The target is a DUF3368 domain-containing protein from a Thermoprotei archaeon.

Target sequence: MQKLNASFDSTPLIYFAKARKIEILLNLFNPIIDREVYREAVERGISKGFRDALLIRDIVKSGNIRIIDVKIDVSKYLKIYRIGRGEISTIFLVKRGDADLAIIDDSYARNIAKKWG

Starting nanobody, numbered sequentially along its chain: EVQLVESGGGLVRAGGSLRLSCAASLRPDTRSLYLMGWFRQDPGKEREFVAAIRLGDGRPSYPDSVKGRFTISKDNARNAVYLQMNNLKPEDTAVYYCAVIAVIPSPGSRFPYWGQGTQVTVSS

In silico complex, binder last:
């Protein structure tokens, strides 16, 4: 059964994990994240002892969240738009057609997303 | 709080057409921050994605099961989206739910916001 592909930034992904709403999310969407979002939400979270990071890690290991490495140099976009690497990569997944929508938590990043369409 | 009003369901013979409507209480200046769409559900089953449209650029998405038969569109003046369903088949019988999905979700907000549903029944 084909679901919407949704690209998630780390902040909303962490929110759903903390709120124990990941299963609802998985029932409605195919979540996709960039490697940088994984580093921030999982690797950094585990290093700080956050339990939601362990949950997200396990969901990724089970194949229920797919990691797609954007593999482009976003450094020029980081300076122009003054947002994080994970936010740019999340929006690029929509622009490339890997995802149908981007779920983000930065009003500056959403203005960029509106411009890129 | 986003409010949704669905309409247009009914009984139709196989091969026929229906048009569903969903009006949403979205502000014009923030409308582009939403995706709207349609899901359908048989009793006892999970909701199935049917169609979605990004309100910012009007880009639609469809699963293969309805592609070519269903068309989603938006009408900014009426604050509404429509689902044109052509060449309906008995397997399209379901309760159809409108959904509004925020691109930037807030703590405490619903994700998605759901309508109450409208019945579509396709007879052989």
């Amino acid at each position: 059964m084909q679901k919407l592909n949704a690209s998630f930034d780390s902040t909303p992904l962490i929110y759903f994990a903390k709120a124990r709403k990941i299963e609802i999310l998985l029932n409605l969407f195919n979540p996709i994240i960039d490697r940088e979002v994984y580093r921030e939400a999982v690797e950094r979270g585990i290093s700080k002892g956050f339990r939601d990071a362990l949950l997200i890690r396990d969901i990724v290991k089970s194949g229920n969240i797919r990691i797609i490495d954007v593999k482009i140099d976003v450094s020029k976009y980081l300076k122009i738009y003054r947002i994080g690497r994970g936010e740019i990569s999340t929006i690029f997944l929509v622009k490339r057609g890997d995802a149908d929508l981007a779920i983000i938590d930065d009003s500056y990043a959403r203005n960029i997303a509106k411009k890129w369409g | 709080e986003v409010q949704l009003v669905e309409s247009g369901g009914g009984l139709v013979r196989a091969g026929g057409s229906l048009r569903l409507s969903c009006a949403a209480s979205l502000r014009p200046d923030t409308r582009s921050l939403y995706l709207m769409g349609w899901f359908r559900q048989d009793p006892g089953k999970e909701r199935e994605f049917v169609a979605a449209i990004r309100l910012g650029d009007g880009r639609p998405s469809y699963p293969d099961s309805v592609k070519g038969r269903f068309t989603i569109s938006k009408d900014n003046a009426r604050n509404a989206v429509y689902l044109q369903m052509n060449n309906l088949k008995p397997e399209d019988t379901a309760v159809y739910y409108c959904a509004v999905i925020a691109v930037i979700p807030s703590p405490g907000s619903r994700f998605p916001y759901w309508g109450q549903g409208t019945q579509v029944t396709v007879s052989s």

All structures and binding outcomes here are computational estimates, and none has been measured.

## Step 1: L35Q

Problem: What happens when L35Q puts a polar side chain in the binder's CDR1 loop?

Solution: Predicted affinity falls sharply. Binder L35 rests against target L101, whereas the glutamine variant cannot be placed on the target with confidence. Burying an amide against leucine probably costs hydrogen bonds to water without replacing them.

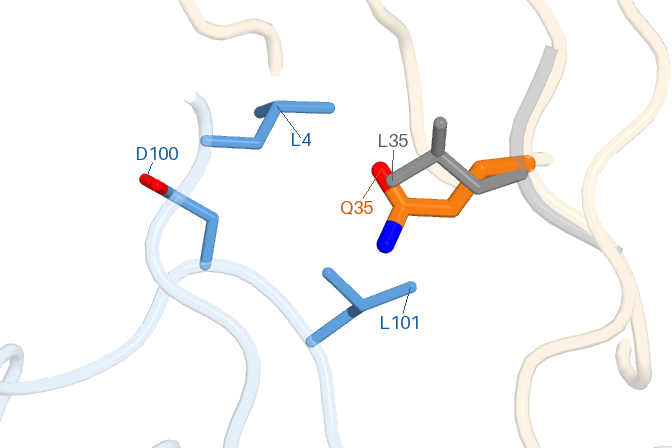
L35Q overlaid on the earlier pose, with the old side chain gray, the new one orange, and target L4, D100 and L101 blue. These views use one predicted model apiece and draw its polar contacts as dashes; the text goes by what most predictions agree on, which may be fewer bonds.

## Step 2: F111Y

Problem: How does F111Y, which adds a hydroxyl in CDR3, affect the starting design?

Solution: It is expected to reduce affinity. Binder F111 sits among target F16, L25, F29 and I103, and with tyrosine no reliable complex emerges. In the starting pose, this hydrophobic cluster may lack room for a longer, polar-tipped ring.

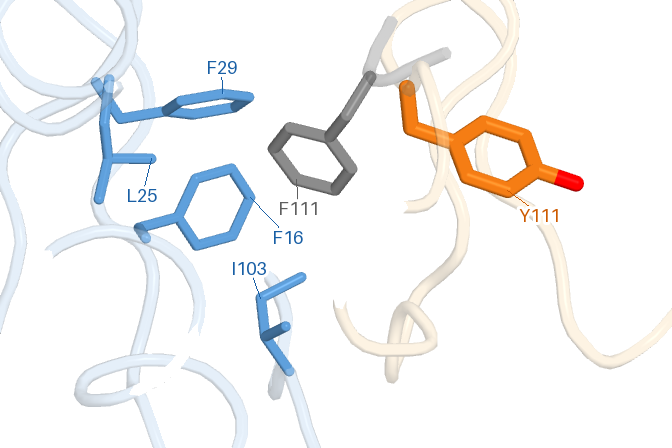
F111Y overlaid on the earlier pose, beside target F16, L25, F29 and I103.

## Step 3: R54Q

Problem: What does removing a CDR2 charge with R54Q do?

Solution: By the model, the nanobody is far less likely to bind. Binder R54 hydrogen-bonds to the backbone of target D100, while the variant has no dependable pose. Glutamine can also donate hydrogen bonds, so arginine's reach, shape or charge may be what matters.

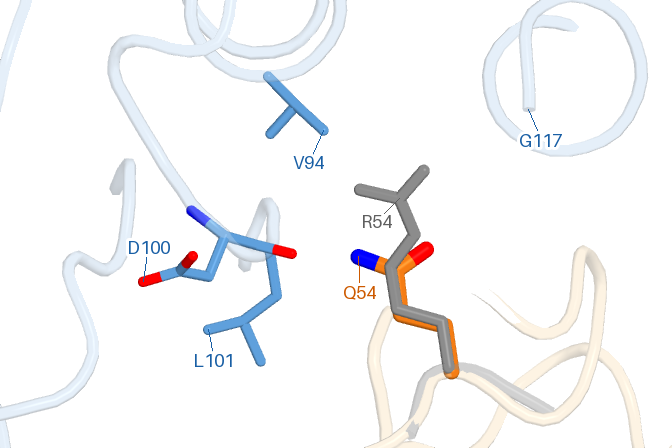
R54Q overlaid on the earlier pose, near target V94, D100 and L101.

## Step 4: R54K and I104K

Problem: How does the binder fare with two new lysines, R54K and I104K?

Solution: Predicted affinity drops steeply, and the starting design remains the running best. The variant's position on the target is uncertain. Lysine keeps the charge of R54 but lacks its branched hydrogen-bonding tip, and I104K puts a positive charge where isoleucine touches target I104 and the positive R110. Either substitution could be responsible.

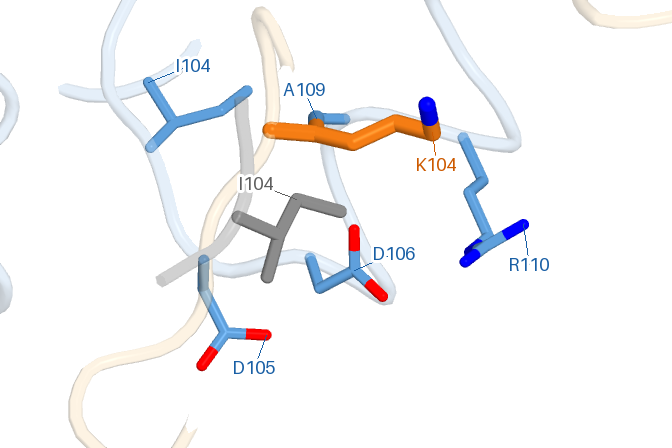
Binder I104K with target I104, D105, D106, A109 and R110.

## Step 5: A102P

Problem: What comes of stiffening CDR3 with A102P?

Solution: Predicted affinity rises, and A102P joins the running best. The alanine only grazes target I103 and the proline only grazes target L101, so direct contact explains little.

The pose shifts, however. Binder V103 moves its backbone hydrogen bond from target I104 to A102, binder L35 moves from target L101 to D100, and binder I104 gains target A113. Proline restricts the backbone and may favor a loop shape suited to this alignment.

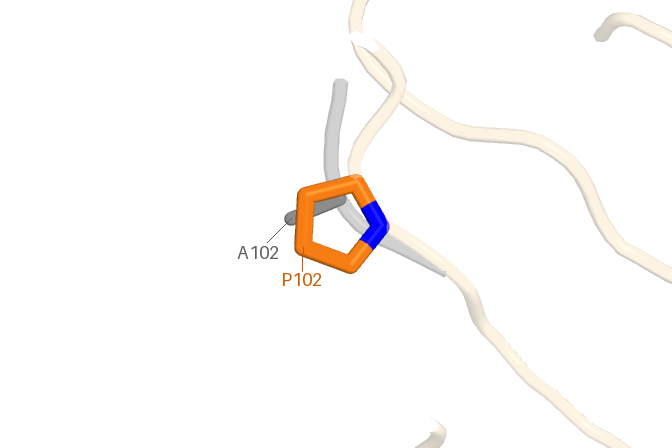
A102P, with the old binder overlaid on the new pose and no target residue near enough to draw.

## Step 6: P102A and P112D

Problem: What if the binder gives up two prolines through P102A and P112D?

Solution: The pair is expected to reduce affinity greatly. No trustworthy pose is found. P102A undoes the previous gain, and P112D places a charge where proline meets the hydrophobic target L28. That may add a penalty, though its share is unknown.

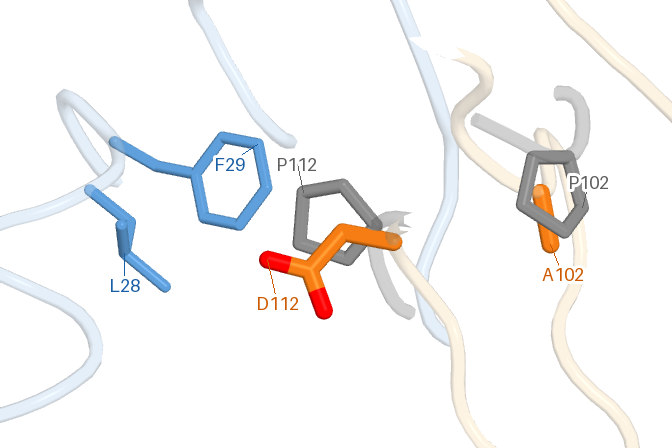
P112D and P102A with target L28 and F29.

## Step 7: P105N and F111D

Problem: How do two polar CDR3 substitutions, P105N and F111D, play out?

Solution: Predicted affinity is about the same, so neither is kept. Binder P105 lies against target L101 and I103. In a shifted pose, N105 retains I103 and forms backbone hydrogen bonds with target A102 and I104. Meanwhile, binder position 111 loses target F29 and L101 and finds no steady partner. The new bonds may offset the lost packing.

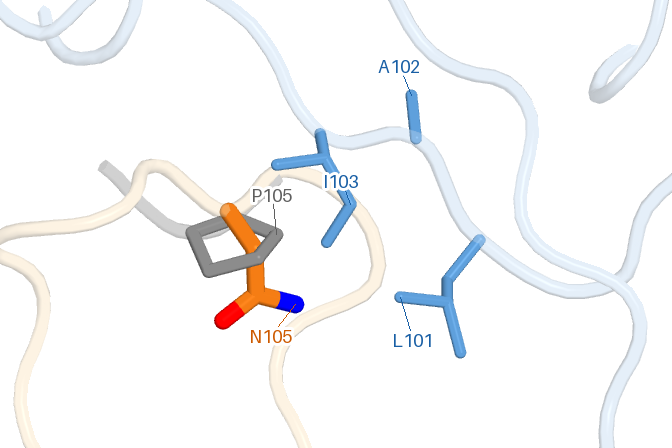
P105N with target L101, A102 and I103.

## Step 8: S106Y and P112A

Problem: What results from adding a ring with S106Y while removing one with P112A?

Solution: The design is more likely to bind, by the model, and both substitutions carry forward. Binder S106 scarcely reaches target R110, but Y106 lies against target D106 and A109, both helical residues. Binder A112 gives up proline's contact with target L28.

Elsewhere, binder L33 trades target K114 for A113 and W116, and binder R54 gains target V94. Tyrosine's broad surface is a plausible source of the gain, but neither substitution is tested alone.

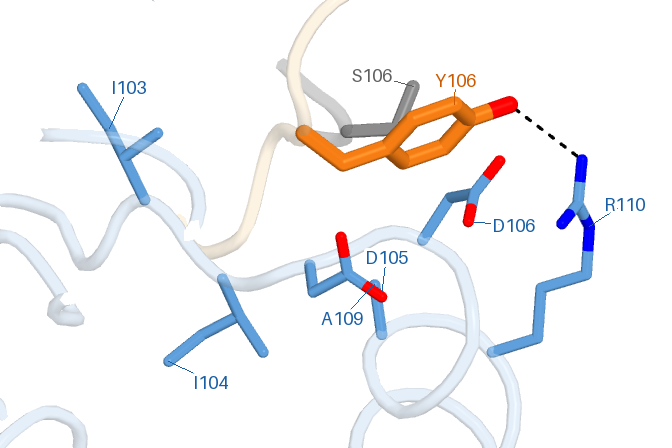
S106Y with target I104, D105, D106, A109 and R110.

## Step 9: V103L and P105I

Problem: Do the larger hydrophobic side chains of V103L and P105I make a difference?

Solution: Modelled affinity holds roughly level, and the running best stands. Like valine, binder L103 touches target W116 and bonds to the backbone of target A102. Binder I105 keeps proline's packing on target L101 and I103 and its backbone bond to target I104. It adds a bond to target A102, and the contacts do not explain why no gain follows.

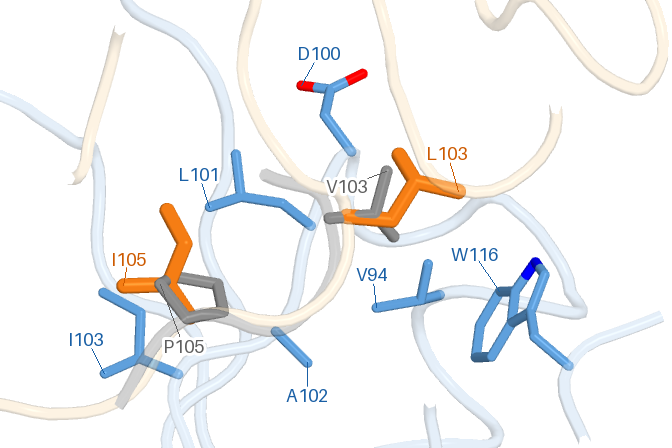
P105I and V103L with target L101, A102, I103 and W116.

## Step 10: S61R and P105L

Problem: What happens with S61R in CDR2 and P105L in CDR3?

Solution: Together they are expected to enhance affinity, and both enter the running best. Binder S61 hydrogen-bonds to target D100. The longer, positive R61 forms a salt bridge with that aspartate and also bonds to the backbone of target K3.

Binder L105 preserves proline's contacts and adds a backbone hydrogen bond with target A102. Both changes make chemical sense, but this step cannot divide the credit.

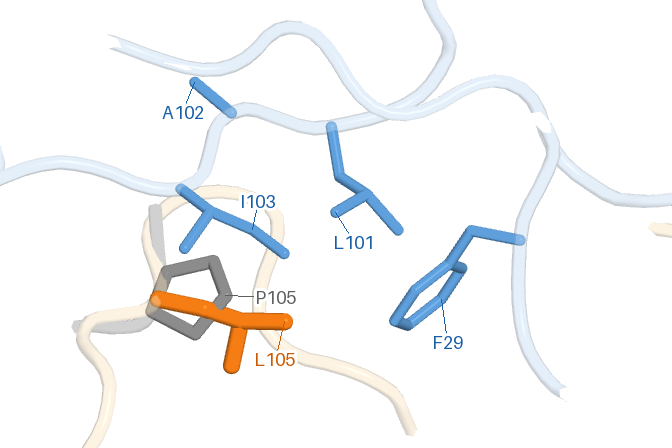
P105L with target F29, L101, A102 and I103.

## Step 11: P107M

Problem: How does CDR3 respond to the flexible side chain of P107M?

Solution: Predicted affinity falls, so the proline stays. Both residues touch target P12, Y15 and F16. Methionine even adds a hydrogen bond from its backbone to target D106, although binder I104 loses target A109. The contacts give no clear explanation; proline's rigidity may help hold the loop against this helical patch.

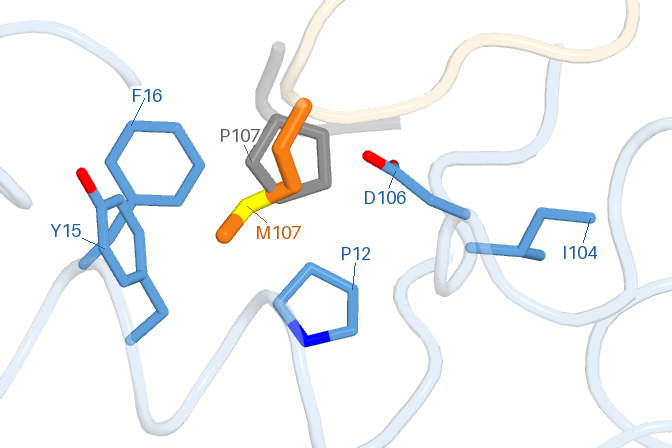
P107M with target P12, Y15, F16 and D106.

## Step 12: L105S and F111V

Problem: What follows when L105S and F111V shrink two binder side chains?

Solution: Computed affinity hardly moves, and neither is adopted. Binder S105 loses leucine's packing against target L101 and I103 but keeps the backbone bonds to target A102 and I104. Binder F111 touches target L28 and F29, whereas valine merely brushes L28. This suggests that the backbone matters more than the side chain at position 105.

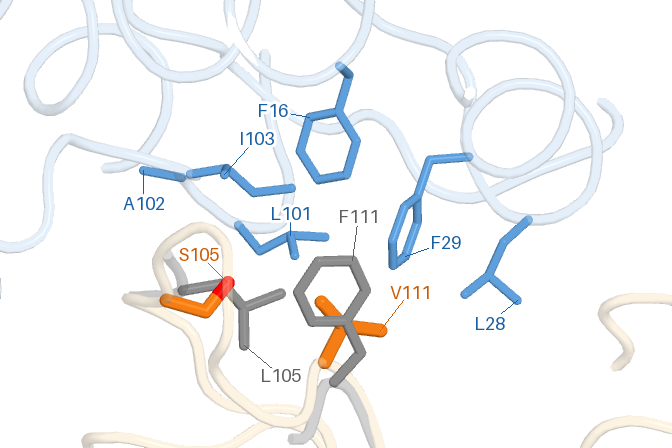
L105S and F111V with target L28, F29, L101, A102 and I103.

## Step 13: R59L

Problem: What is the effect of R59L, which makes a charged CDR2 position hydrophobic?

Solution: The model finds binding about equally likely, so R59 remains. The arginine has no consistent target partner, and leucine only skims target G97. The position appears peripheral to the interface.

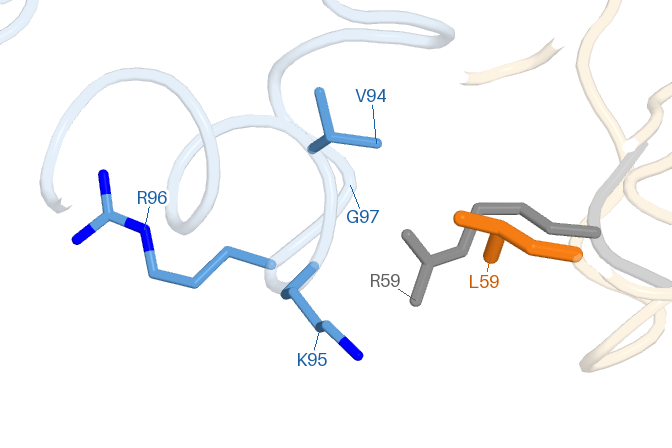
R59L with target V94, K95, R96 and G97.

## Step 14: I104L

Problem: Does moving a side-chain branch with binder I104L matter?

Solution: Predicted affinity is essentially unchanged, as is the running best. Isoleucine contacts target I104, A109, I112 and W116, while leucine contacts target I112, A113 and W116. This hydrophobic surface seems to accept either shape.

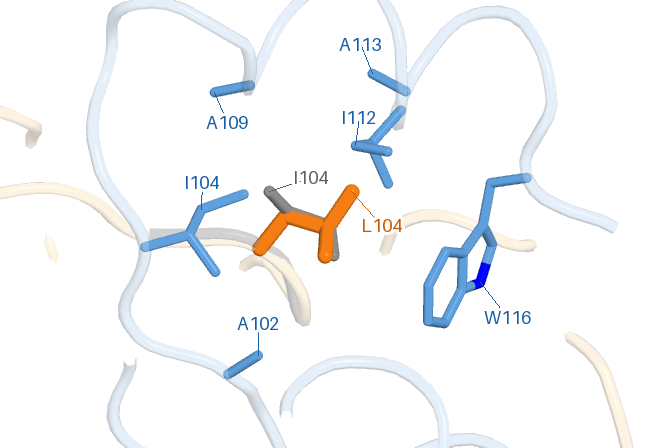
Binder I104L with target I104, A109, I112, A113 and W116.

## Step 15: S32G and L105P

Problem: What if S32G loosens CDR1 while L105P constrains CDR3?

Solution: The variant is less likely to bind, by the model, and is set aside. The backbone hydrogen bond between binder S32 and target W116 disappears with glycine, and binder L33 and V103 also lose W116. Binder P105 still touches target L101 and I103 but loses the backbone bonds to target A102 and I104. Either substitution could contribute.

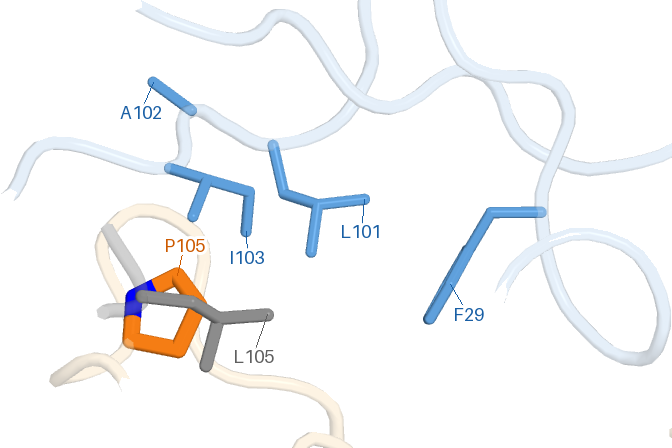
L105P, made alongside S32G, with target F29, L101, A102 and I103.

## Step 16: R54I and P107F

Problem: How does a more hydrophobic binder, with R54I and P107F, perform?

Solution: Predicted affinity plunges, and neither is kept. In the running best, binder R54 lies against target V94 and bonds to its backbone, whereas I54 simply touches target D100. Binder F107 retains target P12, Y15 and F16, adding contact with target D105 and a backbone bond to target I104. Losing arginine is a plausible cause, given step 3, but step 11 suggests that replacing P107 could also cost.

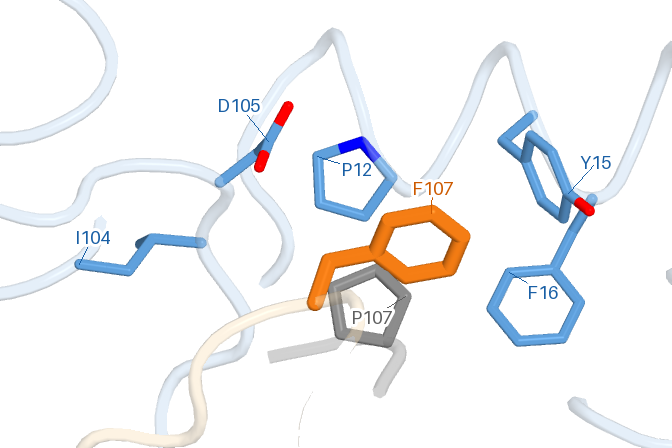
P107F with target P12, Y15, F16, I104 and D105.

## Step 17: L105P

Problem: What does L105P do on its own?

Solution: It is expected to reduce affinity, so leucine stays. Packing against target L101 and I103 survives, but the backbone bonds to target A102 and I104 vanish, and binder S32 and L33 lose target W116.

Proline has no backbone NH to donate, which probably disrupts the pairing between the chains. Replacing it brings no net gain in steps 7 and 9, though, so the benefit may depend on the accompanying residues.

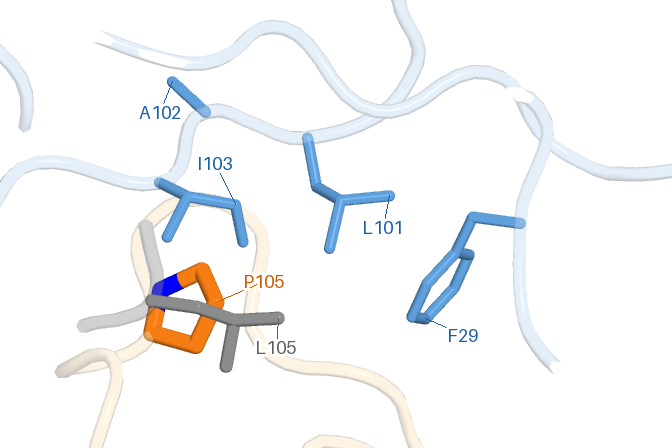
L105P with target F29, L101, A102 and I103.

## Step 18: F111V

Problem: What does F111V do on its own?

Solution: Predicted affinity stays about level, and F111 is retained. Phenylalanine touches target L28 and F29, while valine keeps only F29. In line with steps 7 and 12, the aromatic ring appears dispensable.

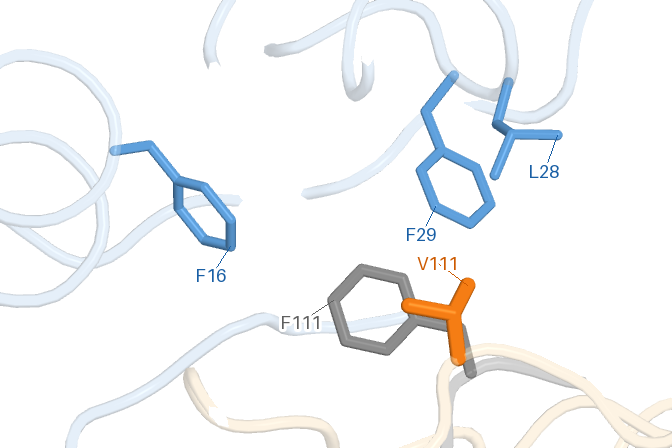
F111V with target F16, L28 and F29.

## What this target wants

The overall best carries S61R, A102P, P105L, S106Y and P112A. Its interface is modelled with confidence, and its predicted affinity is far above that of the starting design.

Final sequence: EVQLVESGGGLVRAGGSLRLSCAASLRPDTRSLYLMGWFRQDPGKEREFVAAIRLGDGRPRYPDSVKGRFTISKDNARNAVYLQMNNLKPEDTAVYYCAVIPVILYPGSRFAYWGQGTQVTVSS

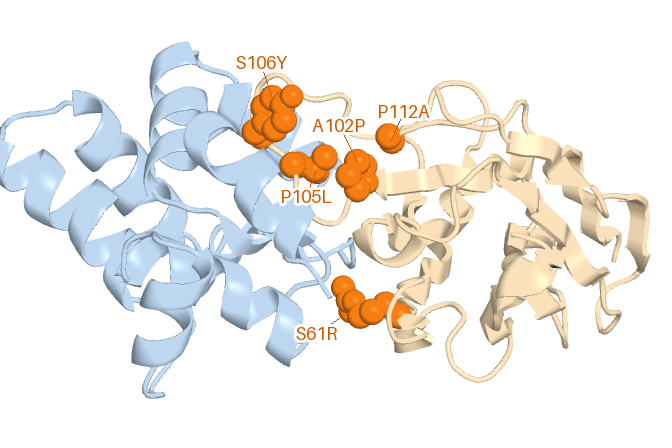
The final complex, with the target pale blue, the binder pale orange, and side chains that differ from the start as orange spheres.

The predictions favor a CDR3 that pairs its backbone with target A102 and I104 through binder positions 103 and 105. Proline suits binder position 102, probably by shaping the loop, while 105 does best with a residue that has a backbone NH, such as leucine.

Hydrophobic contacts surround that pairing. Valine or leucine at binder 103 meets target W116, isoleucine or leucine at binder 104 covers the surface around target I112, and binder P107 fits against target P12, Y15 and F16. Binder Y106 adds contact with target D106 and A109, though its benefit is seen only together with P112A.

In CDR2, the model favors arginine at 54, which reaches the target backbone. Arginine at 61, introduced as part of a favorable pair, complements target D100. Binder positions 59 and 111 are more forgiving.

The predictions argue against replacing binder R54 or P107 and against restoring proline at 105. In the starting pose they also disfavor glutamine at 35 and tyrosine at 111. Lysine at 104 and aspartate at 112 are suspect, but each appears only alongside another substitution that could explain the loss.